Recognition of an SRPBCC family protein by a designed minibinder

An arginine projects from a helix of the target, an SRPBCC family protein from Actinomycetes, and meets acidic, aromatic and aliphatic side chains of a 71-residue minibinder. All structures and effects on binding described here are computed, and none has been tested by experiment.

Target sequence: MATTRFTVHTSLSPSEVMAVITDFGPQRSRWWPNVDDAHFSVHAQGPGWAEVTEGTTMGWERERYSWDAASGIVTIDTLESNLWGPGSGWRYELVPAAEGTDLRVSLTRRPNSFRGRLVAALIPIVGPRALGRQFQAVLRKAESR

Starting binder sequence: EKVDFDALDAELNPGVRYDYDDKDKVEPLSEVPFRAFVRLFYGDLDGVLGNPDKLRDAYNAFLDFVARQIR

A model of the two together, with the target as the first chain:
Amino acid sequence: MATTRFTVHTSLSPSEVMAVITDFGPQRSRWWPNVDDAHFSVHAQGPGWAEVTEGTTMGWERERYSWDAASGIVTIDTLESNLWGPGSGWRYELVPAAEGTDLRVSLTRRPNSFRGRLVAALIPIVGPRALGRQFQAVLRKAESR
Amino acid sequence: EKVDFDALDAELNPGVRYDYDDKDKVEPLSEVPFRAFVRLFYGDLDGVLGNPDKLRDAYNAFLDFVARQIR
């Protein structure tokens, strides 16, 4: 099991950040660098939740999003993955800041395969840097709108 | 030859803050897996390490590769 945390600052408001995170439209793969068209599907959605598949050929997961706009909390539970077993998931906290939002990200990965164990060994080493770069890229695109 | 990954990361990705209670435990050690990545995908480790522009590109490519596996 591997867990990591990082924070990305953005000039977007908490509601704008929530809109970016929960936009499951067909352009999501263009928005999120680690989501390929071939590994993106919306299976079901409703108010404050969605069940989607996201990822790449290298690492993908079917997952359940749940979010609350008032609290600014998003939780994402892994349901199925080529690398990650039950207990894996994400948590985002959208914390208001003086000049926008601090997006606090937590990730837990429980590998379900040998390749998953190799990738999990990288998470405490380079995971925050690798993932922080991805989230920053998404937020910078949204800031340019 | 050693690479200062903390300095490189701060130059290339300045907007991320790492939220560990003890930042020293987030190892600045990407060197071993990064060197393996460069050998596999670039084929010329010394050429990458000796060229600042290639090093920057390879570092970001390495981070992108890792991120695409974790998701």

That arginine is R129, and its starting partners are binder D6, D9, Y18 and L63. The binder's fourth helix lies along target V126, A130 and R133 and ends near target E54, E63 and R109, while a short binder strand pairs with the target backbone at T7. Each design mutates the best design so far and is carried forward only if it ranks better.

1. A67R/R71Y ranks far worse than the starting design. Binder A67 rests against target A130 and Q134, whereas arginine keeps only Q134. At the binder's C-terminus, tyrosine gives up the salt bridges to target E54 and E63, the hydrogen bond to Y65 and the backbone hydrogen bond to R109. Binder R68 also loses target P33 and D36, suggesting that the whole helix end is disturbed, though either mutation could be responsible.

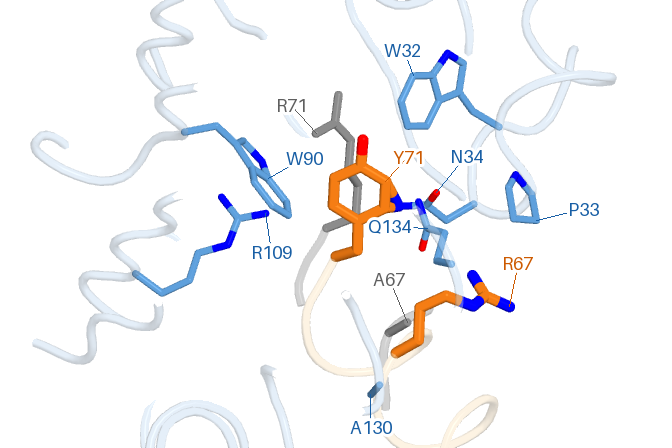
A67R/R71Y with target N34, W90, R109, A130 and Q134, showing old side chains in gray, new ones in orange and target residues in blue. These views use one predicted model apiece and draw its polar contacts as dashes; the text goes by what most predictions agree on, which may be fewer bonds.

2. N13F/N60R ranks worse than the start. Both binder positions touch target R133. Phenylalanine preserves that contact at position 13, but arginine at 60 replaces a hydrogen bond with a nearby positive charge. Repulsion is a plausible cost, although it cannot be separated from the effect of N13F.

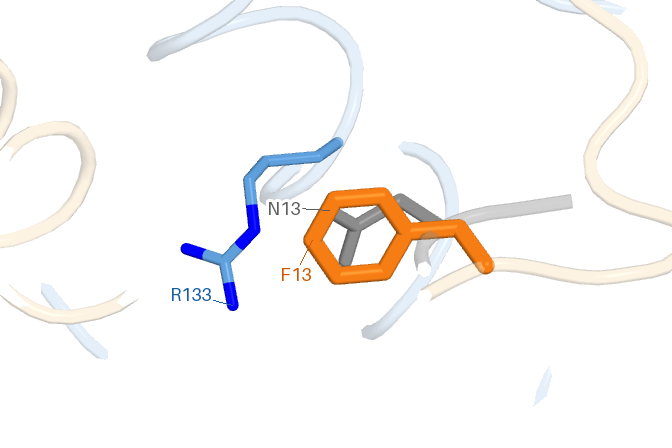
N13F beside target R133, with the old binder laid onto the new pose.

3. With N60L/R71K, the design again ranks worse. Binder L60 lies against target R133 but cannot hydrogen bond to it as asparagine does. Binder K71 retains the salt bridges to target E54 and E63 while losing the hydrogen bonds to Y65 and R109. Conserving the terminal charge apparently does not make up for the pair's other changes.

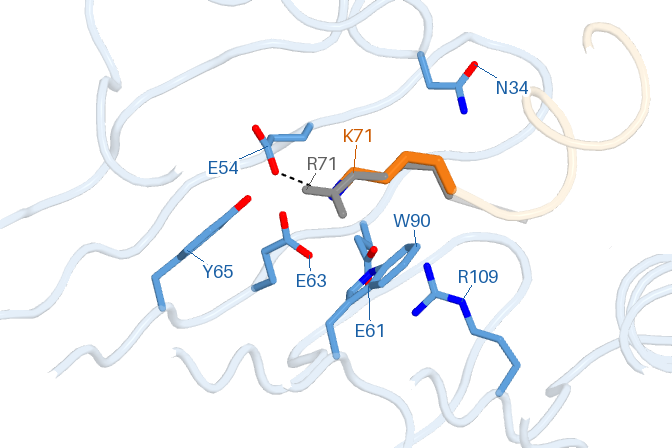
R71K among target E54, E63, Y65, W90 and R109.

4. L29M/F65W ranks about level with the start and is not kept. In the binder's second helix, methionine extends the contact at position 29 from target I125 to V126 and R129. Binder position 65 only grazes target M58 with either aromatic ring. The wider contact brings no evident advantage.

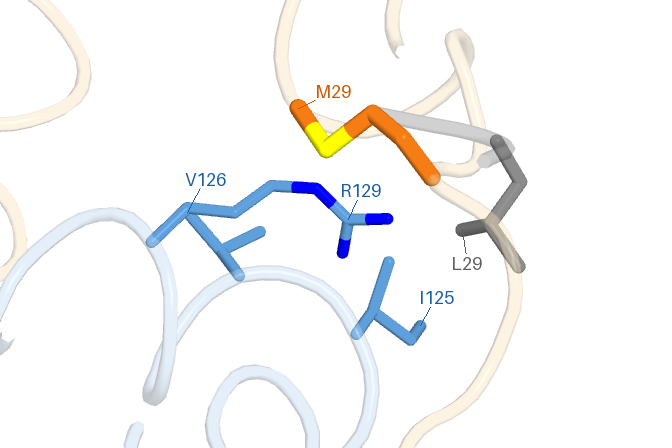
L29M beside target I125, V126 and R129.

5. The N13F/R17K design ranks worse. On the binder strand, lysine keeps the backbone pairing with target T7 but loses arginine's packing against T7 and its salt bridge to D102. Binder F13 still touches target R133. N13F is shared with design 2, which casts suspicion on it, though the reduced strand contact may also matter.

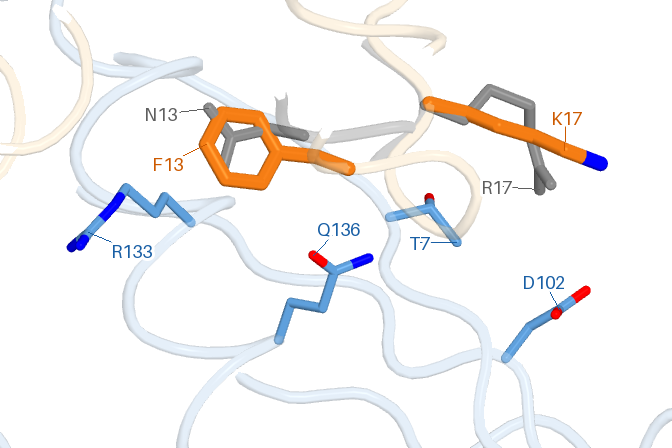
N13F/R17K with target T7, D102, R133 and Q136.

6. R17W alone leaves the ranking about unchanged. Binder W17 preserves the backbone hydrogen bond to target T7 and lies against T7 and D102, with no salt bridge. The charge at this position therefore seems dispensable, at least when a broad side chain covers the target strand. The start remains the best design so far.

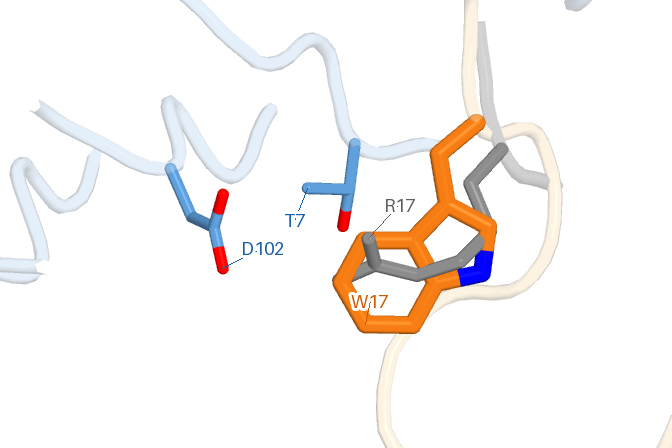
R17W with target T7 and D102.

7. Q69R/R71Q also ranks about the same as the start. Binder R69 keeps target M58 but loses V119 and R115. Binder Q71 forfeits the terminal salt bridges, yet hydrogen bonds to target N34 and Q134 and, through its backbone, to W84 and R109. A neutral polar network may thus substitute for a charged one. Glutamine also preserves the R109 bond that tyrosine and lysine lose, a possible reason for the difference.

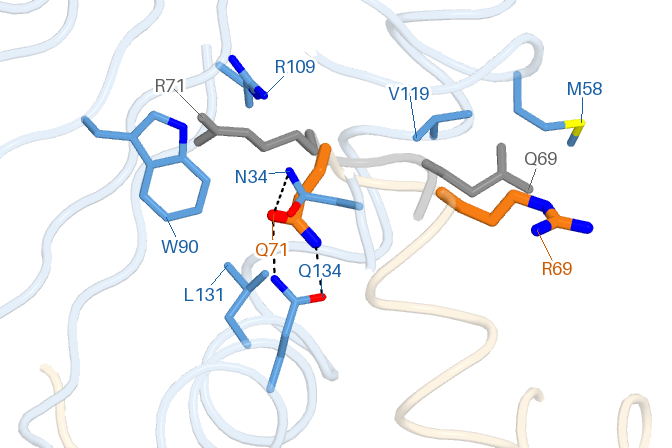
Q69R/R71Q with target N34, M58, W90, R109, V119 and Q134.

8. D6Y/Q69V makes no clear difference to the ranking. In the binder's first helix, tyrosine removes the salt bridge from position 6 to target R129 and scarcely reaches that residue. Binder V69 stays against target M58 and V119 without glutamine's hydrogen bond to R115. Neither polar contact looks essential, though a new hydrogen bond from binder S30 to target R129 may compensate.

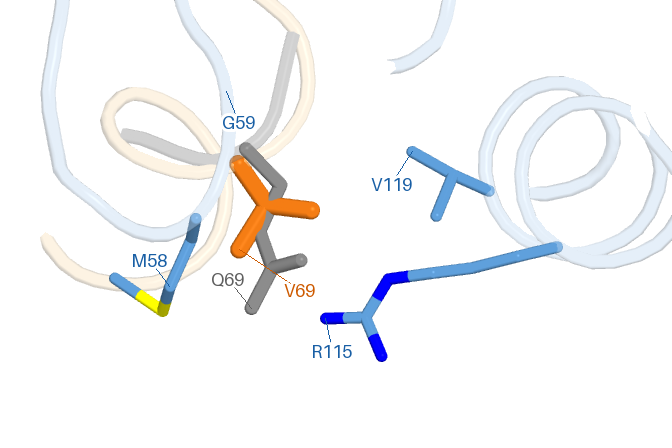
Q69V with target M58, R115 and V119.

9. Y20N/I70L ranks worse than the start. The ring of binder Y20 rests on target P128, whereas the smaller asparagine finds no lasting partner. Binder L70 still meets target I123 and L131 and keeps its backbone hydrogen bond to R109, but loses that to W84. The W84 bond also disappears in design 8 without penalty, so the missing ring or leucine's different shape seems the likelier cost.

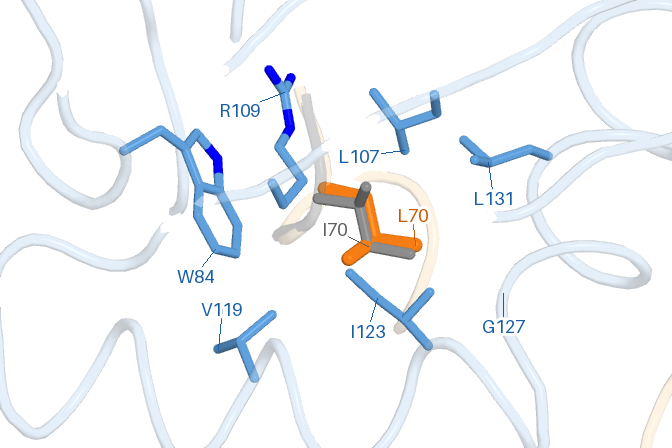
I70L among target W84, R109, I123 and L131.

10. G15D ranks better and becomes the best design so far. The glycine, in the loop before the binder strand, only brushes the target. Aspartate pairs its backbone with that of target H9, lies against Q136 with a backbone hydrogen bond to it, and forms a salt bridge with R140. Binder N13 also gains a hydrogen bond to target Q136, although binder V16 loses some packing. Replacing a flexible glycine may settle the loop and extend the strand pairing.

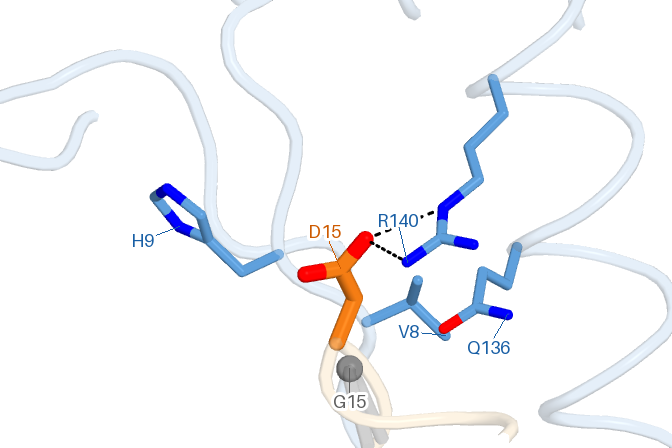
G15D with target V8, H9, Q136 and R140.

11. D15N ranks about level with design 10. Binder N15 keeps the contacts with target H9 and Q136 and loses only the salt bridge to R140. Because the amide resembles aspartate in shape but has no charge, the comparison suggests that backbone bonding and packing account for most of the predicted gain at this position. D15 stays.

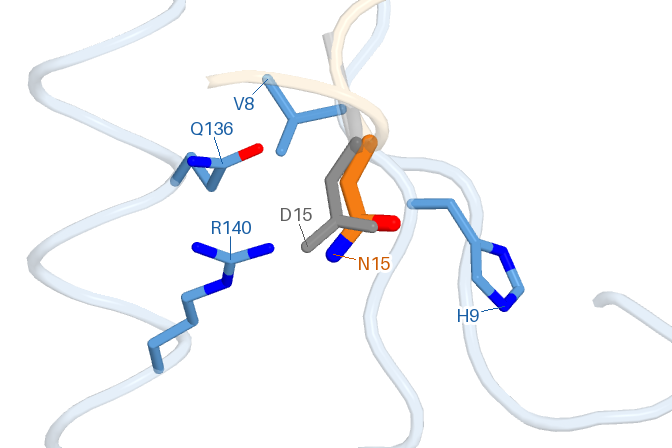
D15N with target V8, H9, Q136 and R140.

12. Y18P/Q69L ranks better than design 10, and both mutations are carried forward. In the binder strand, proline keeps the contact with target R129 but, in this model, not with P128. Leucine at binder position 69 touches target M58, as glutamine does. Elsewhere, binder D9 gains a salt bridge to target R129, and binder N13 a hydrogen bond to target R133. Proline may restrain the backbone and leucine may better suit a nonpolar methionine, but their contributions are not separated.

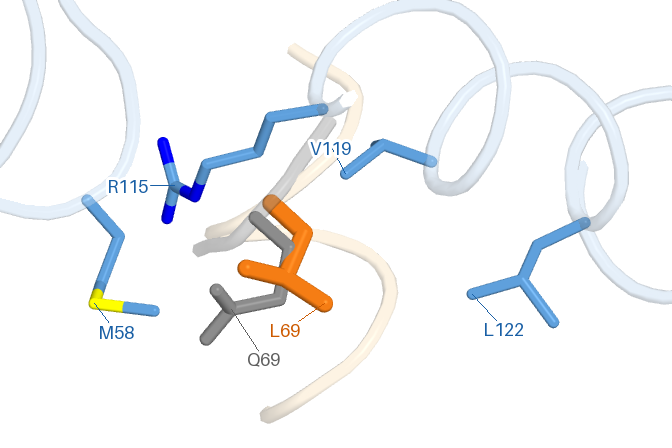
Q69L with target M58, R115, V119 and L122.

13. After D64E, the ranking is about the same as for design 12. Binder D64, on the fourth helix, forms a salt bridge with target R133, which the longer glutamate hardly contacts. Binder N13 also loses its hydrogen bond to that arginine. These particular interactions appear expendable, but the mutation offers no gain and is dropped.

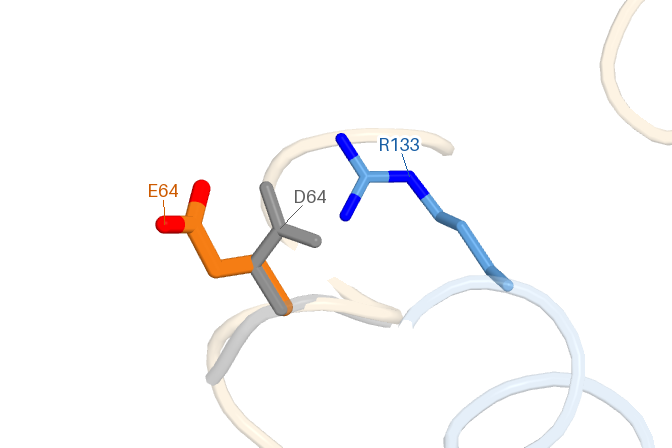
D64E beside target R133.

14. N13F/N60R, now applied to design 12, ranks far worse. Here binder N13 hydrogen bonds to target R133 and Q136, and phenylalanine can only lie against them. Binder R60 loses asparagine's hydrogen bond to target R133 and nearly all contact with it. The penalty may exceed that in design 2 because N13 now has polar interactions to lose.

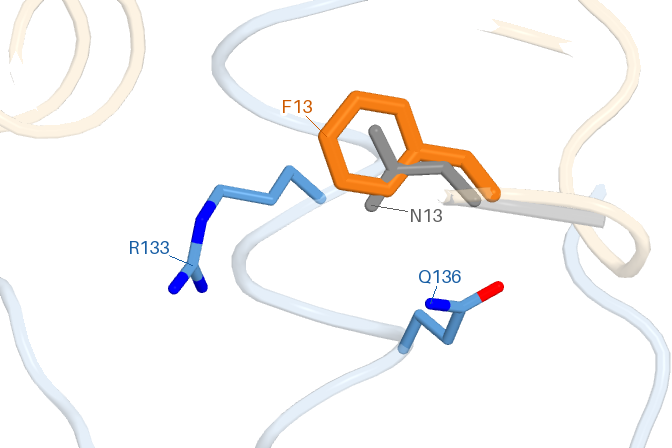
N13F with target R133 and Q136.

15. D21E/A67V ranks worse than design 12. Either acid at binder loop position 21 forms a salt bridge with target R5. Valine widens the contact at binder position 67 from target A130 to L131 and Q134, while binder D6, R17 and D19 lose their salt bridges to target R129, D102 and R5, respectively. Extra bulk between the helices may shift the binder, an inference consistent with A67R, although neither substitution is tested alone.

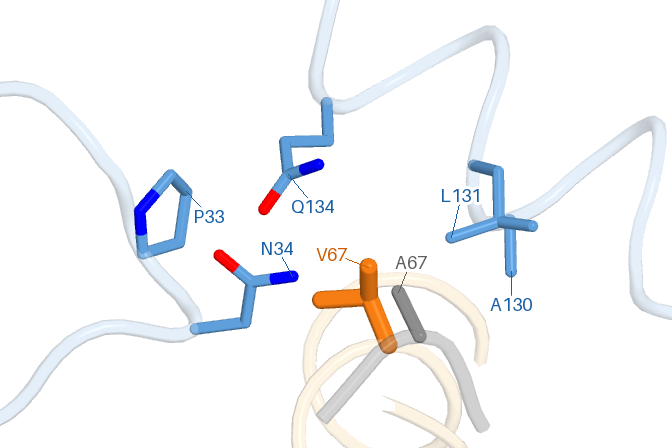
A67V with target A130, L131 and Q134.

16. S30T/D46E ranks better and replaces design 12 as the best design so far. Binder S30 hydrogen bonds to the backbone of target I125, whereas threonine only skims I125 and R129. Position 46, in the binder's third helix, has no persistent target contact with either acid. Farther off, binder L69 gains contact with target V119, and binder I70 a backbone hydrogen bond to target W84, while other contacts are lost. The local contacts do not explain the improvement.

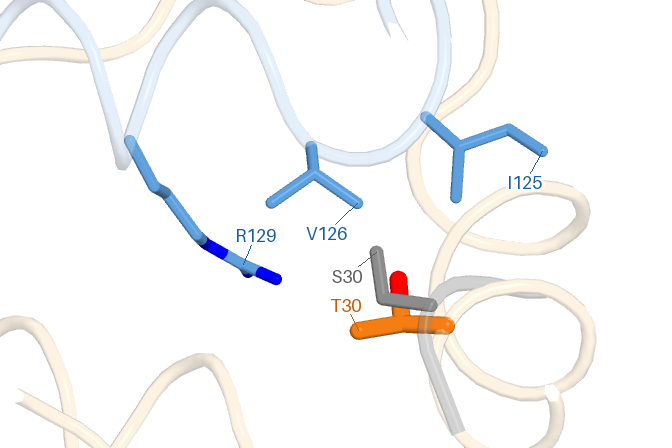
S30T with target I125, V126 and R129.

17. Against design 16, D6K/L63I ranks far worse. Reversing the charge at binder position 6 removes its salt bridge to target R129. Binder I63 keeps target A130 and R133 but also loses R129, as does binder P18, and binder Y20 leaves target I125. Since design 8 tolerates the loss of the same salt bridge, the added positive charge or the branching of isoleucine close to the helix backbone is a more plausible cause.

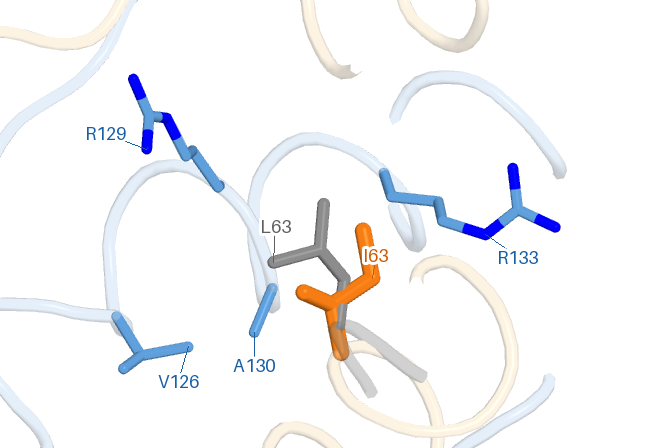
L63I with target V126, R129, A130 and R133.

The overall best is design 16, which carries G15D/Y18P/S30T/D46E/Q69L. It ranks far better than the start, and its interface is predicted with confidence.

Final binder sequence: EKVDFDALDAELNPDVRPDYDDKDKVEPLTEVPFRAFVRLFYGDLEGVLGNPDKLRDAYNAFLDFVARLIR

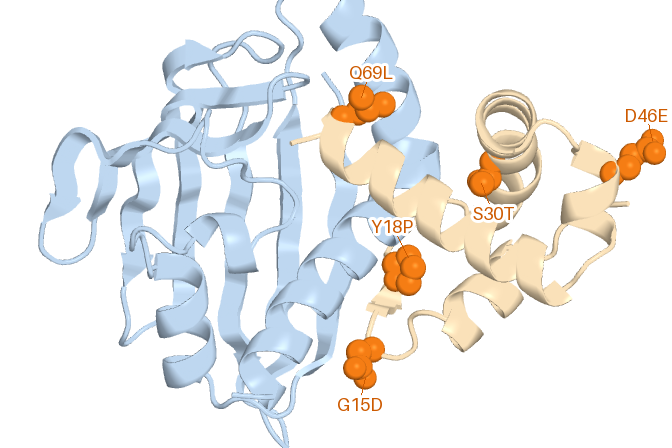
The final complex, with the target in pale blue, the binder in pale orange and side chains that differ from the start as orange spheres.

The predictions favor a binder that pairs with the target strand from R5 to H9 while laying a helix along target V126 to Q134. The clearest preference is for aspartate or asparagine over glycine at binder position 15, next to target H9 and Q136. Binder position 17 accepts arginine or tryptophan against target T7. Binder P18 with L69, and T30 with E46, are favored only as pairs.

Along the target helix, the favored binder keeps hydrogen-bonding asparagines at 13 and 60, an aromatic ring at 20, leucine at 63 and a small alanine at 67. It ends with nonpolar I70 against target I123 and L131, followed by arginine, or perhaps glutamine, whose backbone bonds to target R109. On the evidence of paired mutations, the predictions disfavor phenylalanine at binder position 13, bulk at 67, tyrosine or lysine at 71, and positive charges at 6 and 60, near target R129 and R133. Backbone hydrogen bonds and close fit appear to matter more to predicted binding than any single salt bridge examined.